Client: The target is a bacterial protein annotated as RNA signal recognition particle.

Target sequence: MSYVDGFVIPVPAENKEAYRKMAALAWPIFKEFGALELMECWGDDLPDGKLTDFKRAVAAQSGEQVVFSWIVWPSKDIRDASHKKMYEDPRMKALGDMPFDGKRMIFGGFEPLLDEKA

Starting nanobody: EVQLVESGGGLVQPGGSLRLSCAASGFTFDDDEAIGWVRRAPGKGEELVARIDIDDGSTSYADSVKGRFTISADISKNTAYLQMNSLRVEDTAVYYCAKWHVVKRLGFYTRDYWGQGTLVTVSS

Folding the sequences together gives this model.
């Protein structure tokens, strides 16, 4: 069963290109460890909610936009092994500082409930 | 309030040694943190010099300093140290202590704080 890592990240708008470049550099490493897909989405139409919304979920500040992204893995076991390898991999450390506040990033693992493709 | 105070910079001859210290306050070193130094030479961009992950003690060094510099941390004193040996003229820079948040599962580092810097000059 496939497995999904999901991320919501508040990124300074001035750092949009820096974020895209870093994600592009990281993709070959994720792929080597078994990732099937990486999607990085820049917020465009993020409605304000009454109780919550994408911006509030990550305490987005003025001048920041929300990135919504995910990684698809072949299984949870492969995903878990890959996280350990990435932490230890010198290429991940060589990527430099992430162009966002990591303390406000949220992420987690998800089991697909429904996987429909057109 | 988080503060990082660097000390130990100065003037030294090529081949000499210096030991930089970075005293941290306003937080306690924990598993999700790394501490280290970046440097900025005149007219040049910033370079990561050395960084140590608090939870497992793993280290990262710039290729230019590997084998000459050693980073360590004393958790009980909330202090990190950079032992700089066999110094060269090209090591001349302002050295900034910095702290990173570490997203361990992904190996991501984000810098949250840095100090005012301490000048290291390597010159005859």
């Amino acid at each position: 069963m496939s497995y999904v890592d999901g991320f919501v990240i508040p990124v300074p708008a001035e750092n949009k290109e820096a974020y895209r470049k870093m994600a592009a550099l990281a993709w070959p490493i994720f792929k080597e460890f078994g990732a099937l897909e990486l999607m990085e989405c820049w917020g465009d139409d993020l409605p304000d909610g009454k109780l919550t919304d994408f911006k509030r979920a990550v305490a987005a500040q003025s001048g920041e936009q929300v990135v919504f992204s995910w990684i698809v893995w072949p299984s949870k076991d492969i995903r878990d092994a890959s996280h350990k390898k990435m932490y230890e991999d010198p290429r991940m450390k060589a990527l430099g500082d992430m162009p966002f506040d990591g303390k406000r990033m949220i992420f987690g693992g998800f089991e697909p409930l429904l996987d429909e493709k057109a | 309030e988080v503060q990082l105070v660097e000390s130990g910079g100065g003037l030294v001859q090529p081949g000499g040694s210096l030991r930089l210290s970075c005293a941290a306050s306003g937080f306690t070193f924990d598993d999700d943190e790394a501490i280290g130094w970046v440097r900025r030479a005149p007219g040049k961009g910033e370079e990561l010099v050395a960084r140590i992950d608090i939870d497992d003690g793993s280290t990262s060094y710039a290729d230019s300093v590997k084998g000459r510099f050693t980073i360590s941390a004393d958790i009980s004193k909330n202090t990190a140290y950079l032992q700089m040996n066999s110094l060269r003229v090209e090591d001349t820079a302002v050295y900034y202590c910095a702290k990173w948040h570490v997203v361990k599962r992904l190996g991501f580092y984000t810098r949250d704080y840095w100090g005012q810097g301490t000048l290291v000059t390597v010159s005859s």

Consultant: Every structure and binding effect here is computed rather than measured.

Client: What does V103A+L106S do in the binder's CDR3 loop?

Consultant: The pair is predicted to be deleterious. Binder V103 rests against target M105 and F107, and binder L106 against target F7 and H83, whereas the variant has no reliable placement. Losing hydrophobic bulk is a likely cause, though neither substitution can be blamed individually.

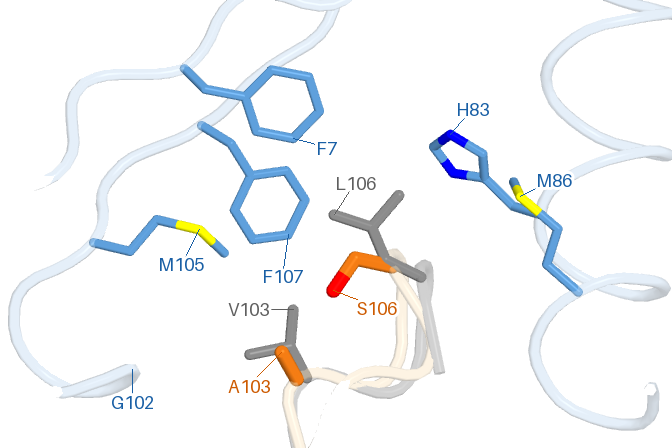
V103A+L106S is overlaid on the earlier pose near target F7, H83, M105 and F107, with old side chains gray, new ones orange and target residues blue. Throughout, dashed lines are the polar contacts of just the one model drawn; only those that persist from model to model count as bonds in the text.

Client: And D112E, also in CDR3?

Consultant: It is predicted to be neutral, so D112 stays. Both acids form a salt bridge with target K103. The longer glutamate also lies against that lysine, for no evident gain.

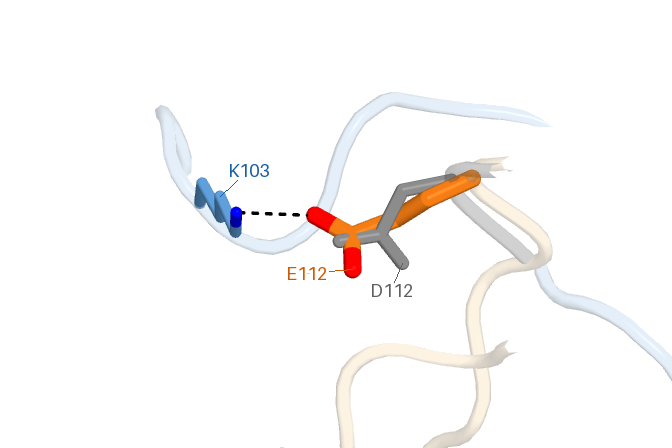
D112E is shown with target K103.

Client: What about Y109F in the same loop?

Consultant: The prediction is deleterious. Binder Y109 leans on target K93 and makes a backbone-to-backbone hydrogen bond with target M98. With phenylalanine, no dependable binding arrangement emerges. The hydroxyl seems to matter, although these contacts don't show why.

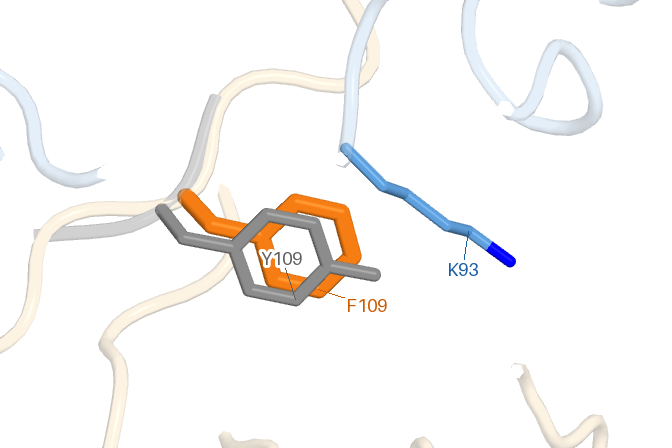
Y109F appears beside target K93.

Client: How does S58G fare in CDR2?

Consultant: It comes out neutral in the predictions and is not kept. Serine hydrogen bonds to target K93, while glycine makes no consistent contact, so that bond appears dispensable.

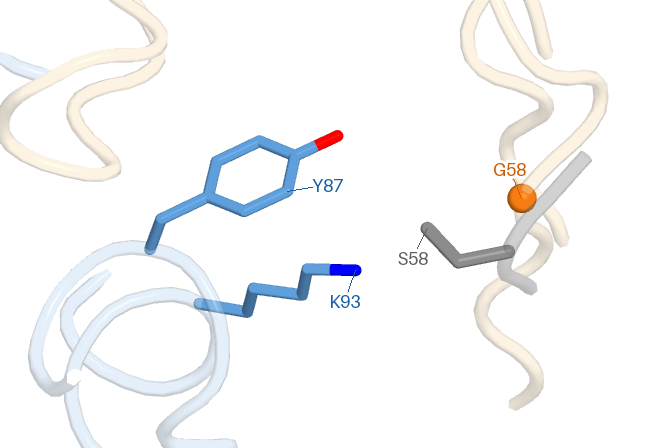
S58G is drawn with target Y87 and K93.

Client: Back in CDR3, what does Y109V do?

Consultant: Valine is predicted to be deleterious. The tyrosine's contacts with target K93 and M98 give way to an uncertain placement. A short, branched hydrophobe apparently cannot stand in for the hydroxyl-bearing ring.

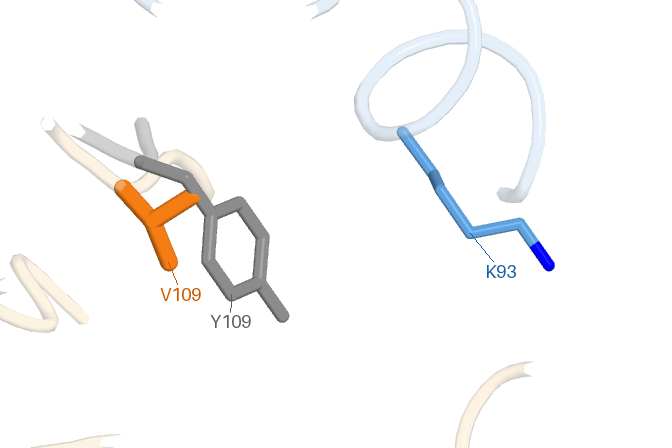
Y109V is shown next to target K93.

Client: What happens with the CDR3 charge reversal R105D?

Consultant: Its predicted effect is neutral, leaving the parent sequence unchanged. Binder R105 lies against target H83 and F107, close to the similarly positive target R79. Aspartate removes that repulsion but keeps only the F107 contact. Elsewhere, binder S60 gains a hydrogen bond to target K93, and binder R51 loses its salt bridge to target D97. Gains and losses may cancel.

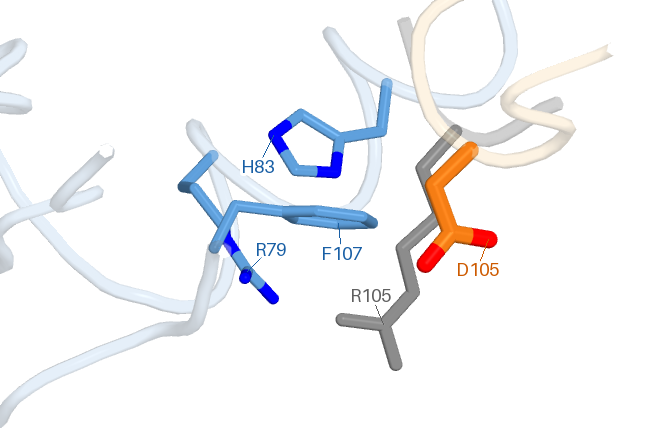
R105D appears with target R79, H83 and F107.

Client: And H101Y, earlier in CDR3?

Consultant: This substitution is predicted to be beneficial and enters the parent sequence. Both rings sit on target G102 and K103, but the larger tyrosine may cover them better. Binder T110 also trades its contact with target M98 for target D101, while target D97 loses both a repulsion from binder framework residue E46 and its salt bridge with binder R51.

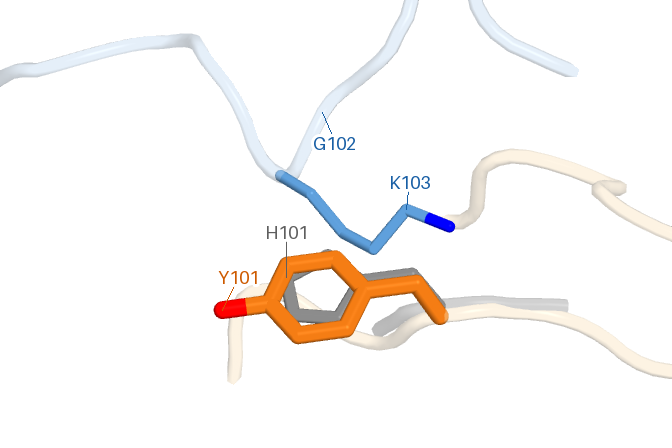
H101Y is drawn beside target G102 and K103.

Client: On that parent sequence, what does D53N do in CDR2?

Consultant: It is predicted to be neutral and is set aside. Aspartate hydrogen bonds to target Y87, which asparagine only grazes, suggesting that the bond contributes little.

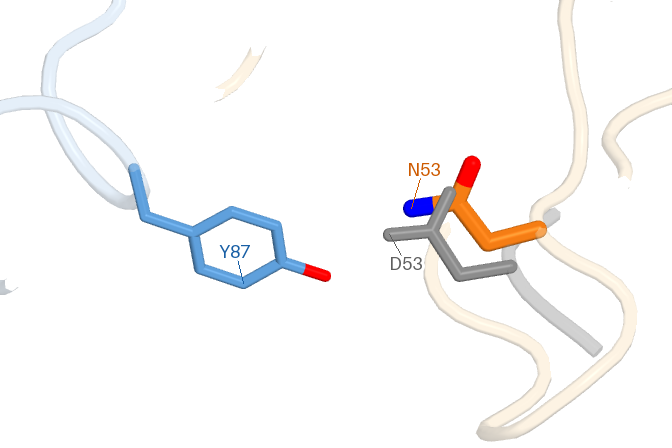
D53N is shown with target Y87.

Client: How about Y109N?

Consultant: The predicted effect is strongly deleterious. In the parent sequence, binder Y109 pairs its backbone with that of target M98; the variant cannot be placed reliably. Asparagine has the same backbone, so the tyrosine side chain may help hold the loop in shape.

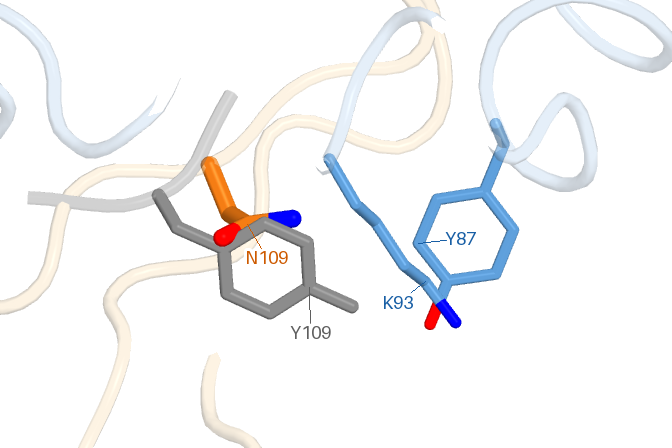
Y109N appears near target Y87 and K93.

Client: What comes of W100H+R105E in CDR3?

Consultant: Together they are predicted to be strongly deleterious. Binder W100 hydrogen bonds to target D97, and binder R105 touches target F107 near target R79, but the variant yields no trustworthy complex. Since an acid at binder position 105 is tolerated in R105D, suspicion falls on W100H, which this trial does not isolate.

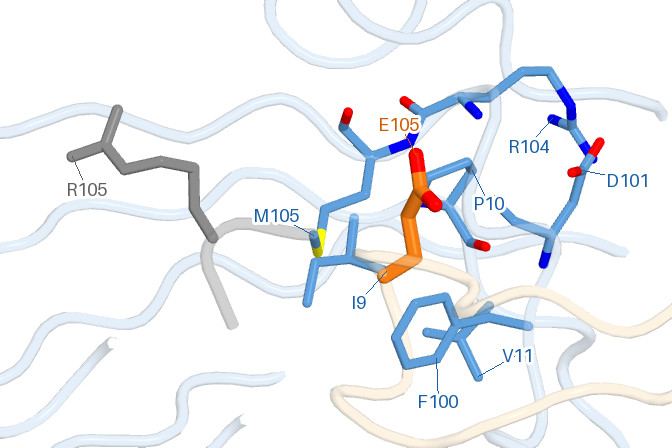
R105E is shown with the variant overlaid on the earlier pose, alongside target residues including F100, D101, R104 and M105.

Client: And R105G+Y109W?

Consultant: This pair is also predicted to be strongly deleterious. Binder R105 meets target F107 and binder Y109 bonds to target M98, but with both replaced the binding geometry is unresolved. Glycine could loosen the loop, or tryptophan could be too bulky; the trial cannot separate them.

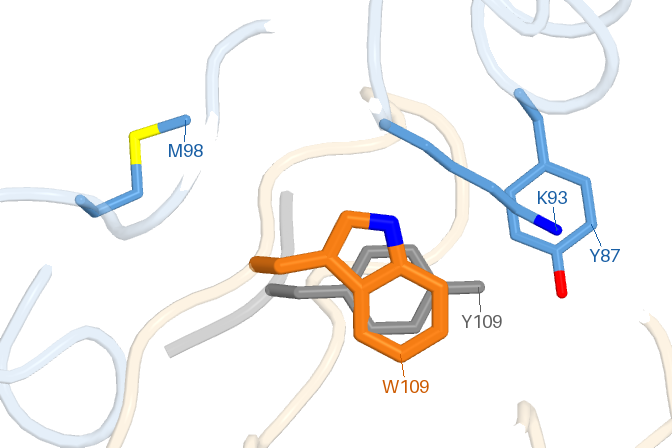
Y109W is drawn with target Y87, K93 and M98.

Client: What does F108H do in CDR3?

Consultant: Histidine there is strongly deleterious in the predictions. Binder F108 nestles among target M92, M98 and M105, and the variant finds no convincing fit. These methionines make a greasy surface that probably suits a nonpolar ring much better than a polar one.

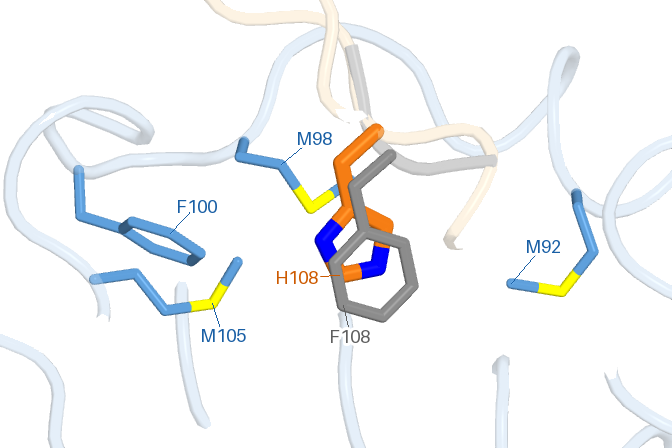
F108H appears among target M92, M98, F100 and M105.

Client: How does W100Y compare with the parent sequence?

Consultant: It is predicted to be deleterious, so W100 stays. Tyrosine touches target D97 but lacks the tryptophan's hydrogen bond to it. Binder T110 shifts from target D101 to target M98 and F100, and binder D112 ends up near the similarly negative target D101. The lost bond or the new repulsion could be responsible.

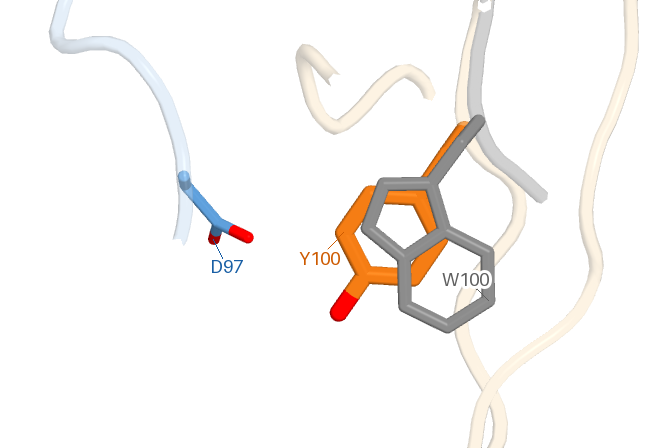
W100Y is shown beside target D97.

Client: What about L106F, in the middle of CDR3?

Consultant: Phenylalanine is predicted to be beneficial and is carried forward. Leucine contacts target F7, H83 and F107; the ring keeps these and also reaches target M86 and M105. It plausibly fills this aromatic, methionine-lined patch more completely. Binder R105 also gains contact with target H83, while binder D53 loses its hydrogen bond to target Y87.

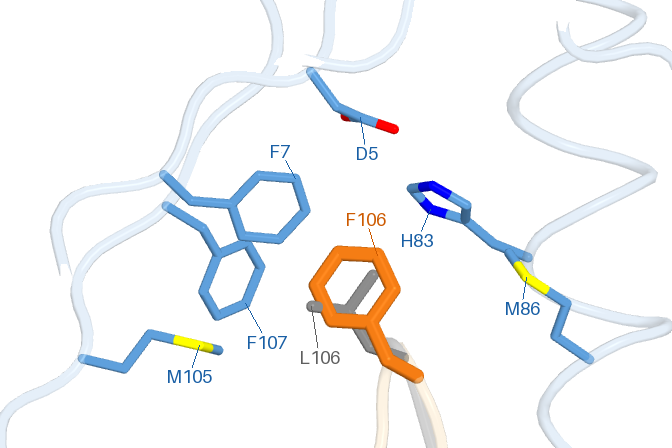
L106F is drawn with target F7, H83, M86, M105 and F107.

Client: With that in place, what does D53N do?

Consultant: Again the prediction is neutral, and D53 remains. Here the aspartate forms a salt bridge with target K93, whereas asparagine hydrogen bonds to target Y87. The exchange of polar contacts seems roughly even.

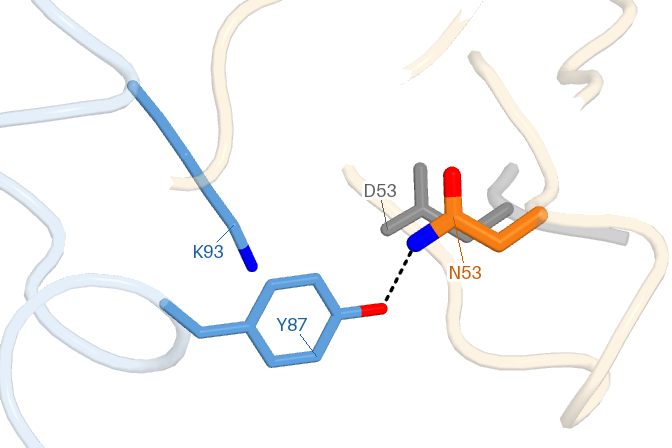
D53N appears with target Y87 and K93.

Client: And Y109F on this parent sequence?

Consultant: It is still predicted to be deleterious. This time both residues lie against target K93 and keep the backbone bond to target M98, so the contacts don't explain the cost of removing the hydroxyl.

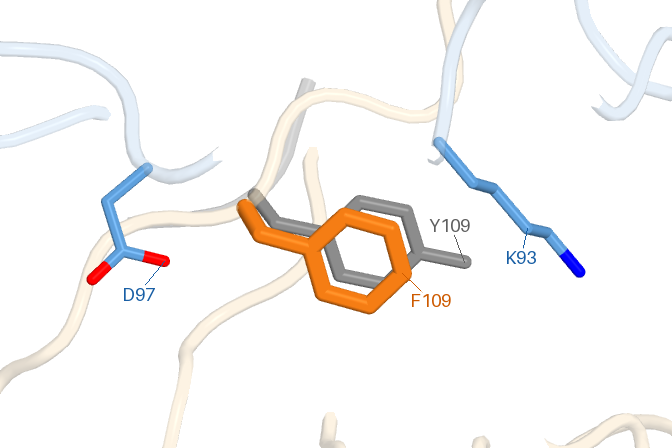
Y109F is shown near target K93 and D97.

Client: What is the effect of R105E+T110S in CDR3?

Consultant: The combination is predicted to be beneficial, and both substitutions join the parent sequence. Glutamate stays against target H83 and F107, giving up the arginine's hydrogen bond to H83 but removing its repulsion with target R79. Serine keeps the threonine's hydrogen bond to the backbone of target G102, while losing contact with target F100 and D101.

Elsewhere, hydrogen bonds form from binder D53 to target Y87 and from binder Y109 to target K93. Against that, binder K99 nears the positive target K103, and binder V103 and F106 lose touch with target G102 and M105, respectively. Charge relief may help, but R105D alone is neutral in an earlier background, and neither substitution can take sole credit.

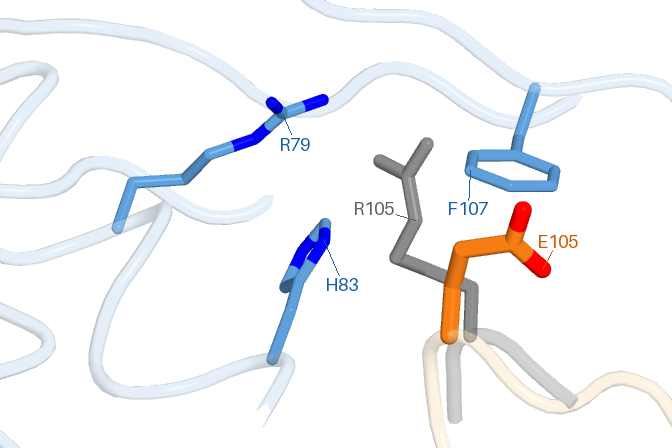
R105E is drawn with target R79, H83 and F107.

Client: How about D56S+F108L, spanning CDR2 and CDR3?

Consultant: They are predicted to be neutral together and are not adopted. Serine preserves the aspartate's hydrogen bond to target Y87, and leucine, like phenylalanine, sits against target M92 and M98. Binder V103 also gains contact with target M98. Set beside F108H, this suggests that binder position 108 needs hydrophobicity more than a ring.

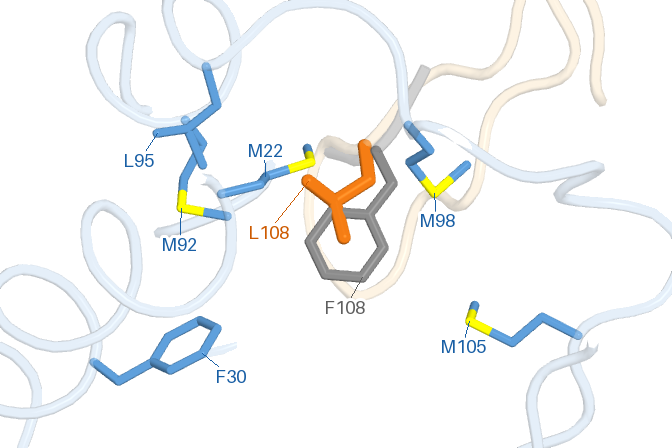
F108L appears among target M22, F30, M92, L95, M98 and M105.

Client: Which design is best overall?

Consultant: The one carrying H101Y+R105E+L106F+T110S. It is predicted to be far better than the starting nanobody, with moderate confidence in its modelled interface.

Its sequence: EVQLVESGGGLVQPGGSLRLSCAASGFTFDDDEAIGWVRRAPGKGEELVARIDIDDGSTSYADSVKGRFTISADISKNTAYLQMNSLRVEDTAVYYCAKWYVVKEFGFYSRDYWGQGTLVTVSS

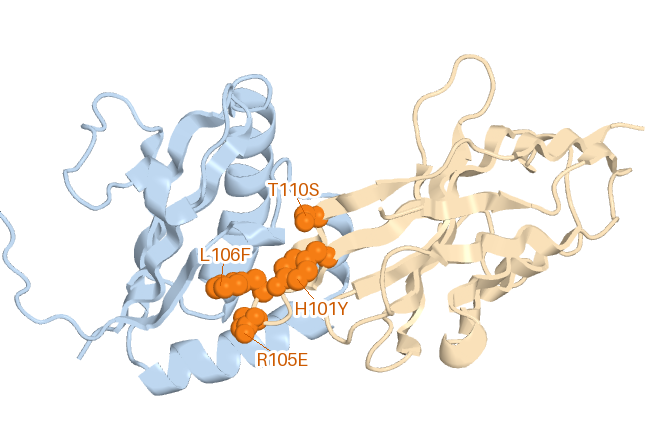
The whole final complex shows the target in pale blue and the binder in pale orange, with side chains that differ from the start as orange spheres.

Client: So what does this target want from a binder?

Consultant: The predictions favor an interface carried by CDR3, with hydrophobic side chains against the target's methionines and aromatic rings. That means phenylalanine at binder position 106, facing target F7, H83, M86 and F107, and phenylalanine or possibly leucine at binder position 108, facing target M92 and M98. Binder V103 probably supports this patch.

Around it, they favor binder Y101 over target G102 and K103, binder W100 hydrogen bonding to target D97, and binder Y109 beside target K93 and M98. Binder E105 and S110 are favored as a pair. The polar CDR2 positions tried are more forgiving, and either acid serves at binder position 112.

They disfavor shrinking binder positions 103 and 106 together, putting a polar ring at 108, and replacing W100 or Y109, even with another aromatic residue.